Minibinder design against the transcriptional activator RhaR

This site on RhaR, a helix-turn-helix transcriptional activator from Bacteroidota, sets nonpolar helical surface beside charged side chains and glycine-rich loop. A binder has to cover the greasy part without stranding polar groups that would otherwise be in water. Nothing here has been assayed: all structures and all effects on binding are computed.

The target, possibly a single domain of the protein: MLFWAAHNFRQREAASERIEKFSAVSGSGITVALVVSQYLEQSASSGTLARFESITKAFRKILERDFITVKKPAEYAQALNISTAYLNECVKNTTGHSVSYHIQERIILEAKRLLYHSNQSVKEIAAELGYDDYPYFSRLFSKVTGHTALSFRKKNRD

The starting binder, 89 residues long: SEEEIEEELKKEFLKLLEEVQKERKGEDEEIDKILEEAVKLVKEGFEAGKPVAEVIQNLIAWTDKNPEIPGIMINLMLRFKPKIEEILQ

Modelled complex:
């Protein structure tokens, strides 16, 4: 983020001078179009979108490794040496969803797999997924899937 | 006219910025504060009679001070670009 900001600051100063000269000749509407296009071009050349994708890929790798023990977005951000707000921006821009969304979806995917492939109780599954508050886990499952864990198992195993 | 184009661009840009603010409201308290300040900056610039291009340029420069929002600003400008094209036609 800081490297991107510094790079764009310098280019904006140069672009500002060109825009003032162009506006005197071309009219205000065309000048607005050029300001916006130049910003987007500079942002692409600074590698901002590629960095968002790179950080999101790193997040997904850590999520796959740690989702049972690490539940809070801030802990993932700390592992990547960036702020929670910046991680959320990278992930939301790349995937359309927040960091919290992805954490919840990964937990529930694993819960579905355990419901299908094992005879563990829902309480046992919650514990295996790092939830010592079984009622909380049950509510999370229902919120994300629209079904209780037991209903999901019954419908999908037979 | 130039004045009609300028006014339409002003309305559309503020509308899109407020839409982004509304979509993000409540997701992160620091982002909420940053977007409130962005809306204030734009409104003050328009109230002072500054050209739309200058107000947008000042918002872009302000983004350098707020590293958490460049993705938001990219998204805003991506939405605005086709609207500019419609207005100029």
């Amino acid at each position: 983020m800081l490297f991107w900001a510094a790079h764009n600051f310098r280019q904006r100063e140069a672009a500002s001078e060109r825009i003032e000269k162009f506006s005197a000749v071309s009219g205000s509407g065309i000048t607005v179009a050029l300001v916006v296009s130049q910003y987007l071009e500079q942002s692409a050349s600074s590698g901002t979108l590629a960095r968002f994708e790179s950080i999101t890929k790193a997040f997904r790798k850590i999520l796959e490794r740690d989702f049972i023990t690490v539940k809070k977005p801030a802990e993932y951000a700390q592992a990547l040496n960036i702020s929670t707000a910046y991680l959320n921006e990278c992930v939301k821009n790349t995937t359309g969803h927040s960091v919290s969304y992805h954490i919840q979806e990964r937990i529930i995917l694993e819960a579905k797999r355990l419901l299908y492939h094992s005879n563990q109780s829902v309480k046992e599954i919650a514990a295996e997924l790092g939830y010592d508050d079984y009622p909380y886990f049950s509510r999370l499952f229902s919120k994300v899937t629209g079904h209780t864990a037991l209903s999901f198992r019954k419908k999908n195993r037979d | 006219s130039e004045e009609e184009i300028e006014e339409e661009l002003k309305k559309e840009f503020l509308k899109l910025l407020e839409e982004v603010q509304k979509e993000r409201k409540g997701e992160d308290e620091e982002i909420d504060k940053i977007l409130e300040e962005a809306v204030k900056l734009v409104k003050e610039g328009f109230e002072a009679g500054k050209p739309v291009a200058e107000v947008i340029q000042n918002l872009i420069a302000w983004t350098d001070k707020n590293p958490e929002i460049p993705g938001i600003m990219i998204n805003l400008m991506l939405r605005f670009k086709p609207k500019i094209e419609e207005i100029l036609q």

At the outset, binder helices 3 and 4 lie over target Val32, Val36 and Tyr39, while binder Arg24 and Glu27 pair with target Glu89 and Lys92.

Round 1. The replacements p.Pro70Leu/p.Ile74Val/p.Leu78Ala/p.Lys81Leu all fall in helix 4. Pro70 touches target Trp4, Ile74 meets Tyr39, Ser43 and Thr48, Leu78 meets Leu40, and Lys81 grazes Val36, Ser37 and Leu40. Predicted affinity rises, and this becomes the running best. In a shifted pose, Leu70 lies against target Thr48, Leu49 and Phe52 and hydrogen-bonds through its backbone to Asn93. Val74 meets target Tyr39 and Leu49, Leu81 covers Val36 and Leu40, and Ala78 makes little contact. Better nonpolar coverage plausibly outweighs the lost salt bridge from binder Asp64 to target Arg12, though no single replacement can be credited.

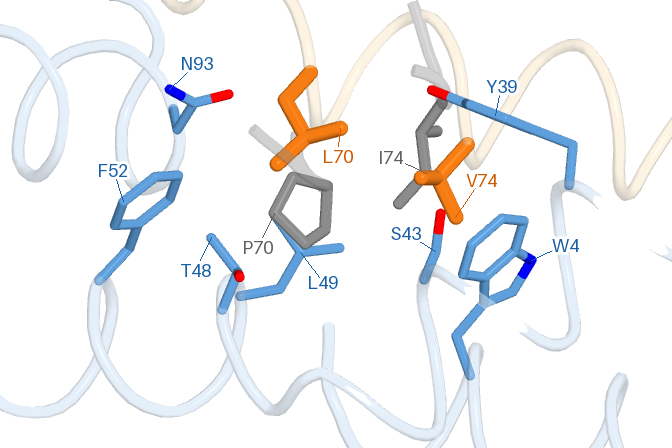
p.Pro70Leu/p.Ile74Val near target Tyr39, Thr48, Leu49 and Phe52, with old side chains gray, new ones orange and target residues blue. These views use one predicted model apiece and draw its polar contacts as dashes; the discussion ignores those that don't recur across predictions.

Round 2. In helix 4, p.Gly71Ala/p.Met77Phe alters a glycine whose backbone bonds to target Asn93 and a methionine lying on Val36, Tyr39 and Leu40. The predicted change in binding is a decrease. Ala71 touches target Phe52 and Asn93 without the hydrogen bond, and Phe77 keeps the methionine's partners. The pose moves, parting binder Glu27 from target His97 and costing binder Asp28 its packing with Lys92. Added bulk at either position may be responsible.

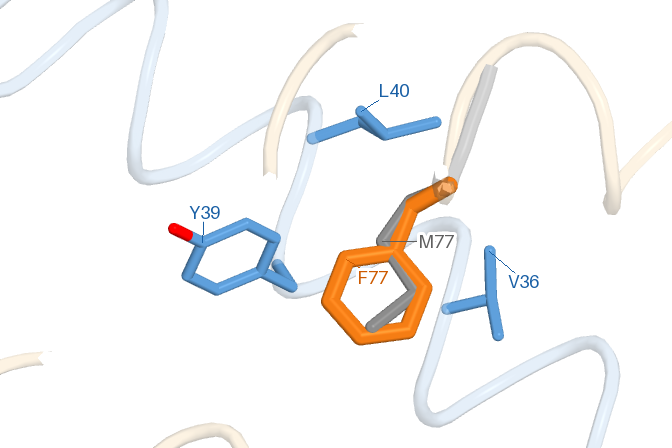
p.Met77Phe with target Val36, Tyr39 and Leu40, the old binder overlaid on the new pose.

Round 3. The replacement p.Asn75Gln lengthens a helix 4 amide that has no stable target contact. The variant roughly matches the running best in predicted binding and is not kept. Gln75 finds no partner either, which probably explains the indifference.

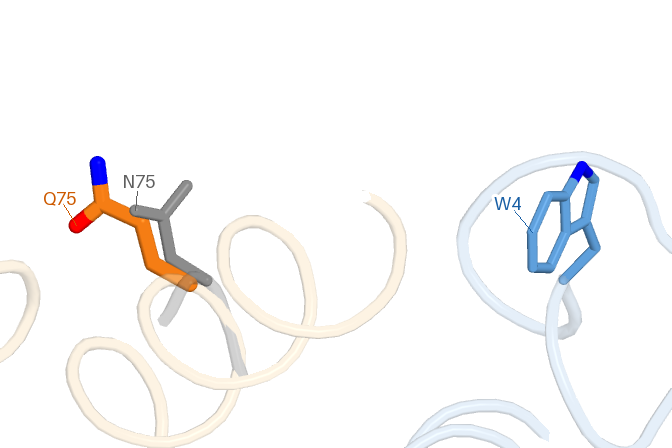
p.Asn75Gln with target Trp4.

Round 4. Two loop glutamates change in p.Glu27Asn/p.Glu68Leu. Glu27 rests on target His97 with a backbone hydrogen bond, and Glu68 touches Lys92 and bonds through its backbone to Asn93. The result is a large predicted gain and a new running best. Asn27 keeps the same contacts, while Leu68 gives up the hydrogen bond and lies against target Glu89 and Lys92. Leucine may suit the hydrocarbon stems of those side chains, and removing acid near Glu89 may ease repulsion, but the two replacements are not separated.

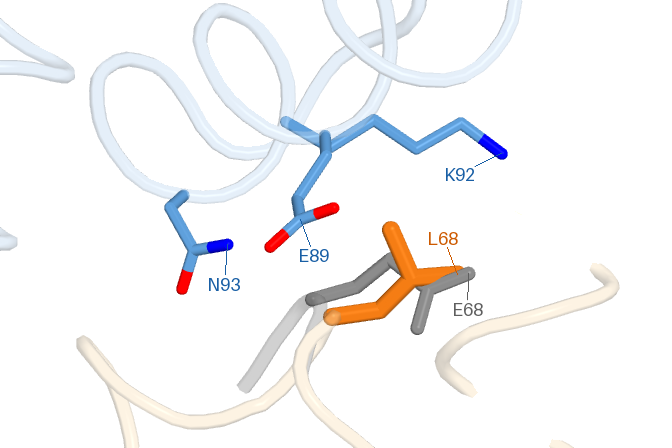
p.Glu68Leu with target Glu89, Lys92 and Asn93.

Round 5. In p.Val74Tyr/p.Met77Leu, helix 4 exchanges a valine touching target Tyr39 and Leu49 and the methionine spanning Val36, Tyr39 and Leu40. Modelled affinity falls. Tyr74 meets target Leu40, Ser43 and Leu49, and Leu77 no longer reaches Leu40. Binder Leu70 loses target Thr48 and Leu49, and binder Phe80 loses Val36, suggesting that the new shapes disturb packing along the helix.

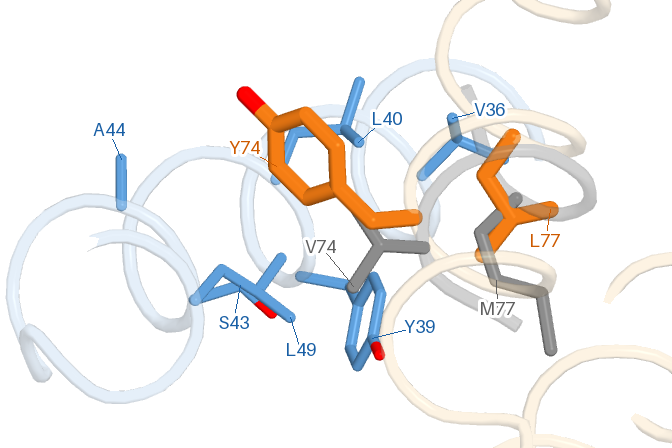
p.Val74Tyr/p.Met77Leu with target Val36, Tyr39, Leu40, Ser43 and Leu49.

Round 6. The set p.Glu2Arg/p.Asp28Thr/p.Glu30Gln/p.Ile69Leu involves three acids and a loop isoleucine. Glu2 in helix 1 hydrogen-bonds to target Gly27 and Ser28, loop Asp28 and helix 2 Glu30 both form salt bridges with Lys92, and Ile69 grazes Asn93. Predicted binding drops sharply. The pose shifts, none of the new residues makes a firm contact, and binder Asn27 leaves target His97. Losing both partners of target Lys92 is a likely contributor, which a new bridge from binder Arg24 to target Glu89 does not offset.

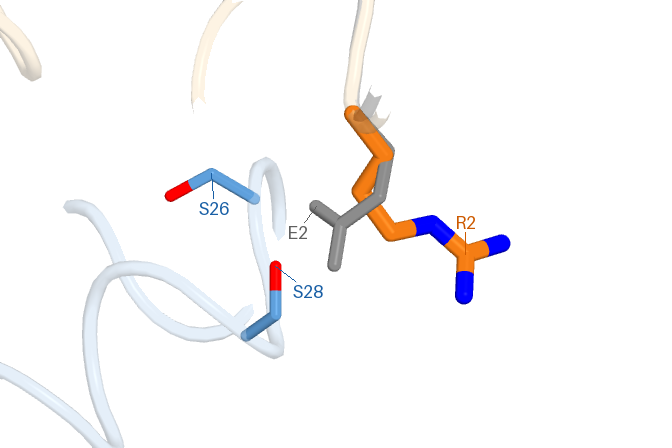
p.Glu2Arg with target Ser26 and Ser28, the old binder overlaid on the new pose.

Round 7. The set p.Val52Asn/p.Ala53Val/p.Ile60Val/p.Leu88Glu spans helices 3 and 4. Val52 touches target Val32, Ala53 meets Thr31 and Val32, Ile60 meets Tyr39, and Leu88 covers Gly29. The variant is predicted to underperform the running best by a wide margin. It cannot be placed reliably on the target, so its contacts are unknown. Polar groups on nonpolar surface, or crowding at position 53, could be the cause.

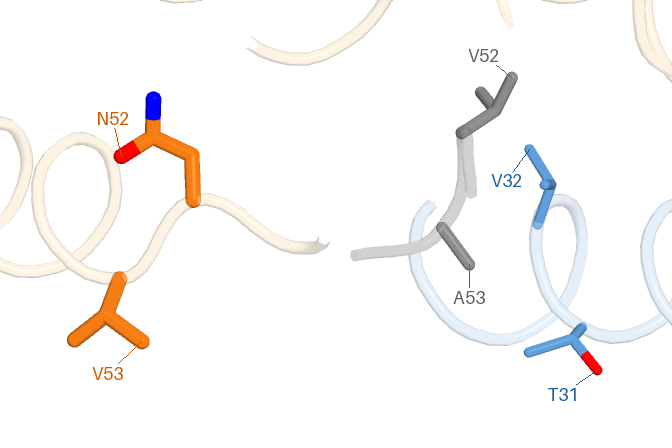
p.Val52Asn/p.Ala53Val with target Thr31 and Val32, the variant overlaid on the earlier pose.

Round 8. With p.Leu88Tyr, an aromatic ring replaces the helix 4 leucine over target Gly29. Predicted affinity is about level, and leucine stays. Tyr88 still covers target Gly29 and hydrogen-bonds to the backbone of Gly29 and Ile30. Meanwhile binder Leu81 trades target Leu40 for Ala33, and binder Ile84 loses Val36, so gains and losses may cancel.

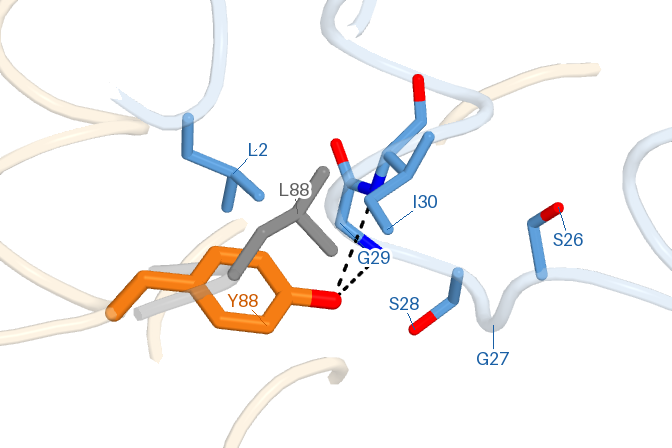
p.Leu88Tyr with the target stretch from Ser26 to Ile30.

Round 9. In helix 1, p.Glu2Asp/p.Leu9Tyr shortens the acid bonded to target Gly27 and Ser28 and enlarges the leucine on Val32. Modelled affinity stays about where it was, and neither replacement is kept. Asp2 only brushes target Ser26 and Gly27, while Tyr9 touches Gly29 as well as Val32. Either the hydrogen bonds of binder Glu2 are worth little or the tyrosine compensates.

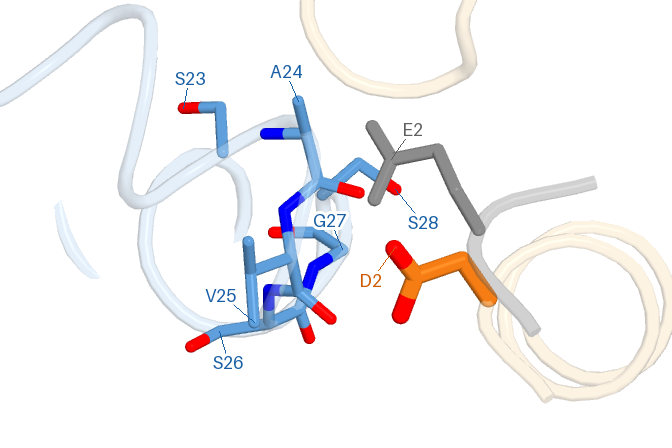
p.Glu2Asp with the target stretch from Ser23 to Ser28.

Round 10. Next comes p.Ile31Val/p.Leu68Ala/p.Glu85Ile/p.Leu88Met. Ile31 in helix 2 touches target Lys92, Leu68 touches Glu89 and Lys92, Glu85 has no consistent partner, and Leu88 covers Gly29. The computed change in binding is a large decrease. Val31 and Ile85 make no lasting contact, Ala68 only skims target Asn93, and Met88 meets Gly29 and Ile30. Trimming both nonpolar neighbours of target Lys92 is a plausible cause, although helix 1 also loses contacts with target Ser26 and Gly27.

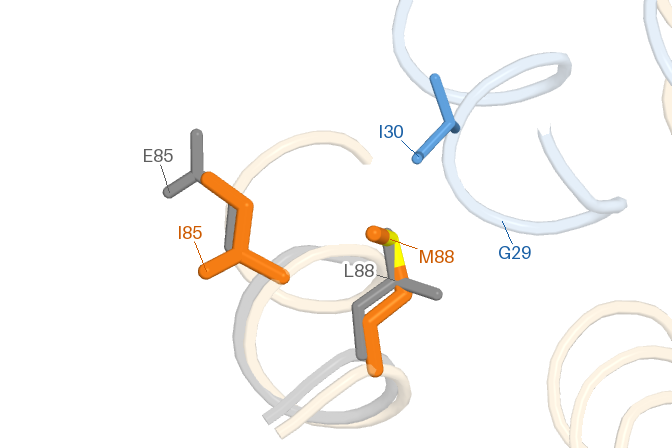
p.Glu85Ile/p.Leu88Met with target Gly29 and Ile30, the old binder overlaid on the new pose.

Round 11. On its own, p.Ile31Glu puts an acid in place of the isoleucine against target Lys92. The variant is predicted to bind far less well than the running best. Glu31 forms no salt bridge or other persistent contact. The bridge from binder Glu30 to target Lys92 also disappears, as do backbone bonds from binder Asn27 to target His97 and binder Pro67 to target Asn93. Isoleucine probably helps hold this region in shape, a job that a charged side chain does poorly.

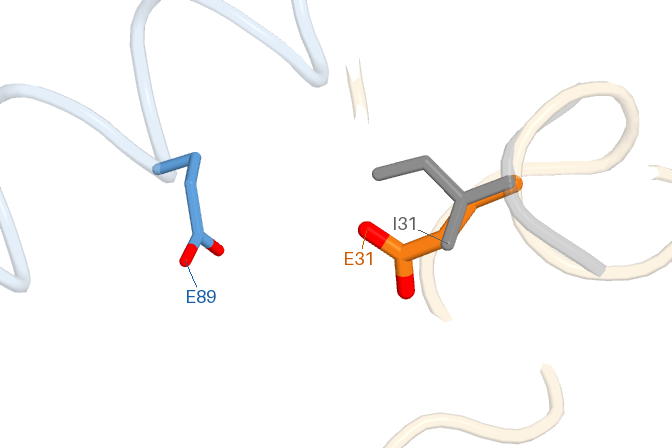
p.Ile31Glu with target Glu89, the old binder overlaid on the new pose.

Round 12. The replacement p.Pro67Arg changes a loop proline that touches target Glu89 and bonds through its backbone to Asn93. It gives a predicted affinity gain and becomes the running best. Arg67 keeps both contacts and adds a salt bridge to target Glu89, the likeliest source of the gain. Packing adjusts too: binder Leu70 moves from target Thr48 and Leu49 to Phe52, binder Met73 gains Tyr39, and binder Leu81 loses Leu40.

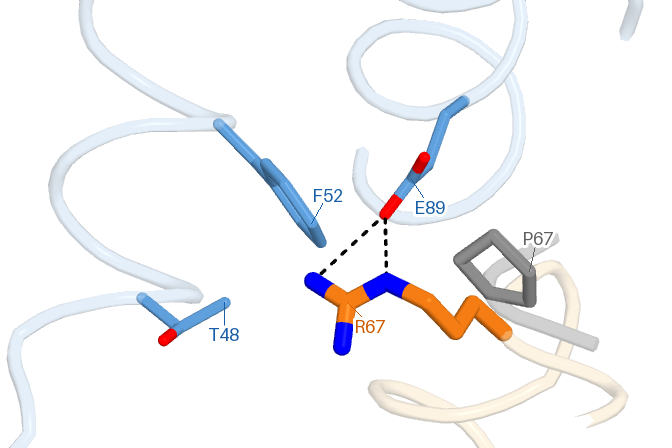
p.Pro67Arg with target Thr48, Phe52 and Glu89.

Round 13. In helix 2, p.Glu30Asp shortens an acid paired with target Lys92. Predicted affinity is essentially unchanged, so glutamate remains. Asp30 makes the same salt bridge, presumably because the flexible lysine accommodates either length.

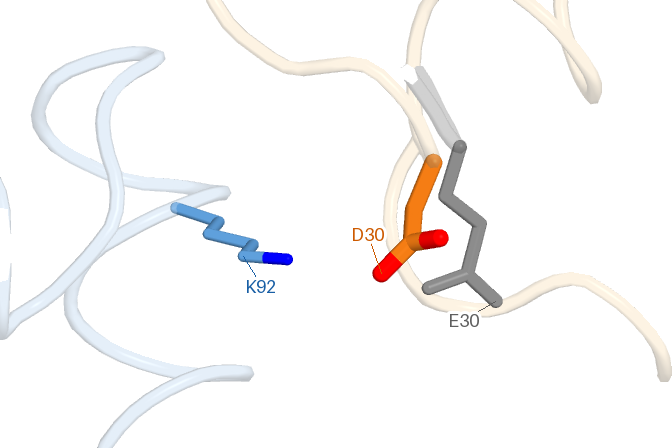
p.Glu30Asp with target Lys92.

Round 14. The pair p.Arg67Phe/p.Ile84Arg replaces the arginine bridging to target Glu89 and a helix 4 isoleucine seated on Val32, Ala33 and Val36. Binding shows a steep predicted decrease, and no trustworthy pose emerges. Phenylalanine cannot form the salt bridge, and arginine would bring charge onto a nonpolar patch. Either or both could be to blame.

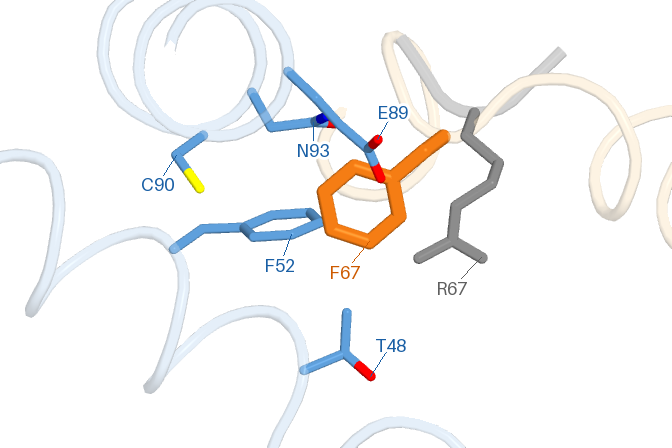
p.Arg67Phe with target Phe52, Glu89 and Asn93, the variant overlaid on the earlier pose.

Round 15. In p.Arg67Lys/p.Phe80Ser, the partner of target Glu89 changes along with a helix 4 phenylalanine covering Val32 and Val36. The variant trails the running best in predicted binding. Lys67 keeps the backbone bond to target Asn93 but does not engage Glu89, and Ser80 has no stable contact. Both losses probably count, even though binder Leu70 regains target Thr48 and Leu49.

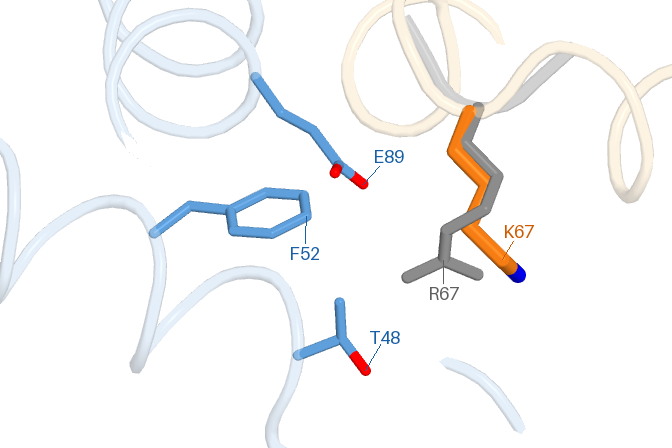
p.Arg67Lys with target Thr48, Phe52 and Glu89.

The best design overall is that of round 12, which carries p.Glu27Asn/p.Pro67Arg/p.Glu68Leu/p.Pro70Leu/p.Ile74Val/p.Leu78Ala/p.Lys81Leu. Its interface is modelled with confidence, and it is predicted to bind far better than the start.

Final sequence: SEEEIEEELKKEFLKLLEEVQKERKGNDEEIDKILEEAVKLVKEGFEAGKPVAEVIQNLIAWTDKNRLILGIMVNLMARFLPKIEEILQ

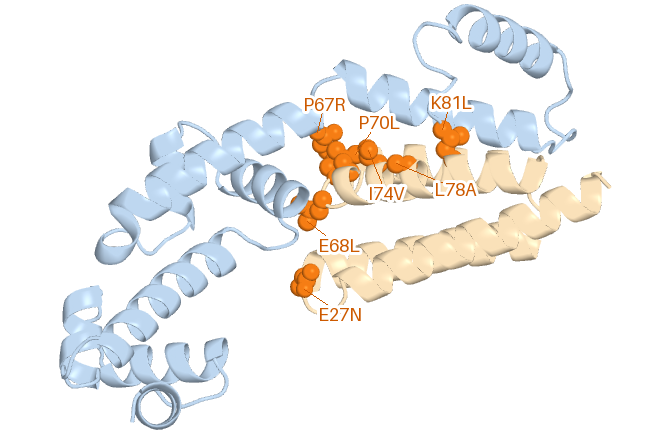
The final complex, with the target pale blue, the binder pale orange and side chains that differ from the start shown as orange spheres.

The predictions favor a continuous nonpolar face on binder helix 4. Leu70 and Val74 cover target Phe52 and Leu49, while Met73, Met77, Phe80, Leu81 and Ile84 span the surface from target Val32 to Leu40, supported by binder Val52, Ala53 and Ile60. Variants that add bulk at binder 71, 74 or 77, or polarity at 52, 80 or 84, fare worse, although each carries more than one replacement.

Around target Glu89 and Lys92, the predictions favor complementary charge together with nonpolar packing: arginine at binder 67, acids at 28 and 30, isoleucine at 31 and leucine at 68. Binder Asn27, Arg67, Leu70 and Gly71 supply backbone hydrogen bonds to target His97 and Asn93. There is latitude for aspartate at binder 30, glutamine at 75 and tyrosine at 88. The changes to avoid are an acid at 31 and, less certainly, stripping Lys92 of its acidic partners or shrinking the side chains that lie against it.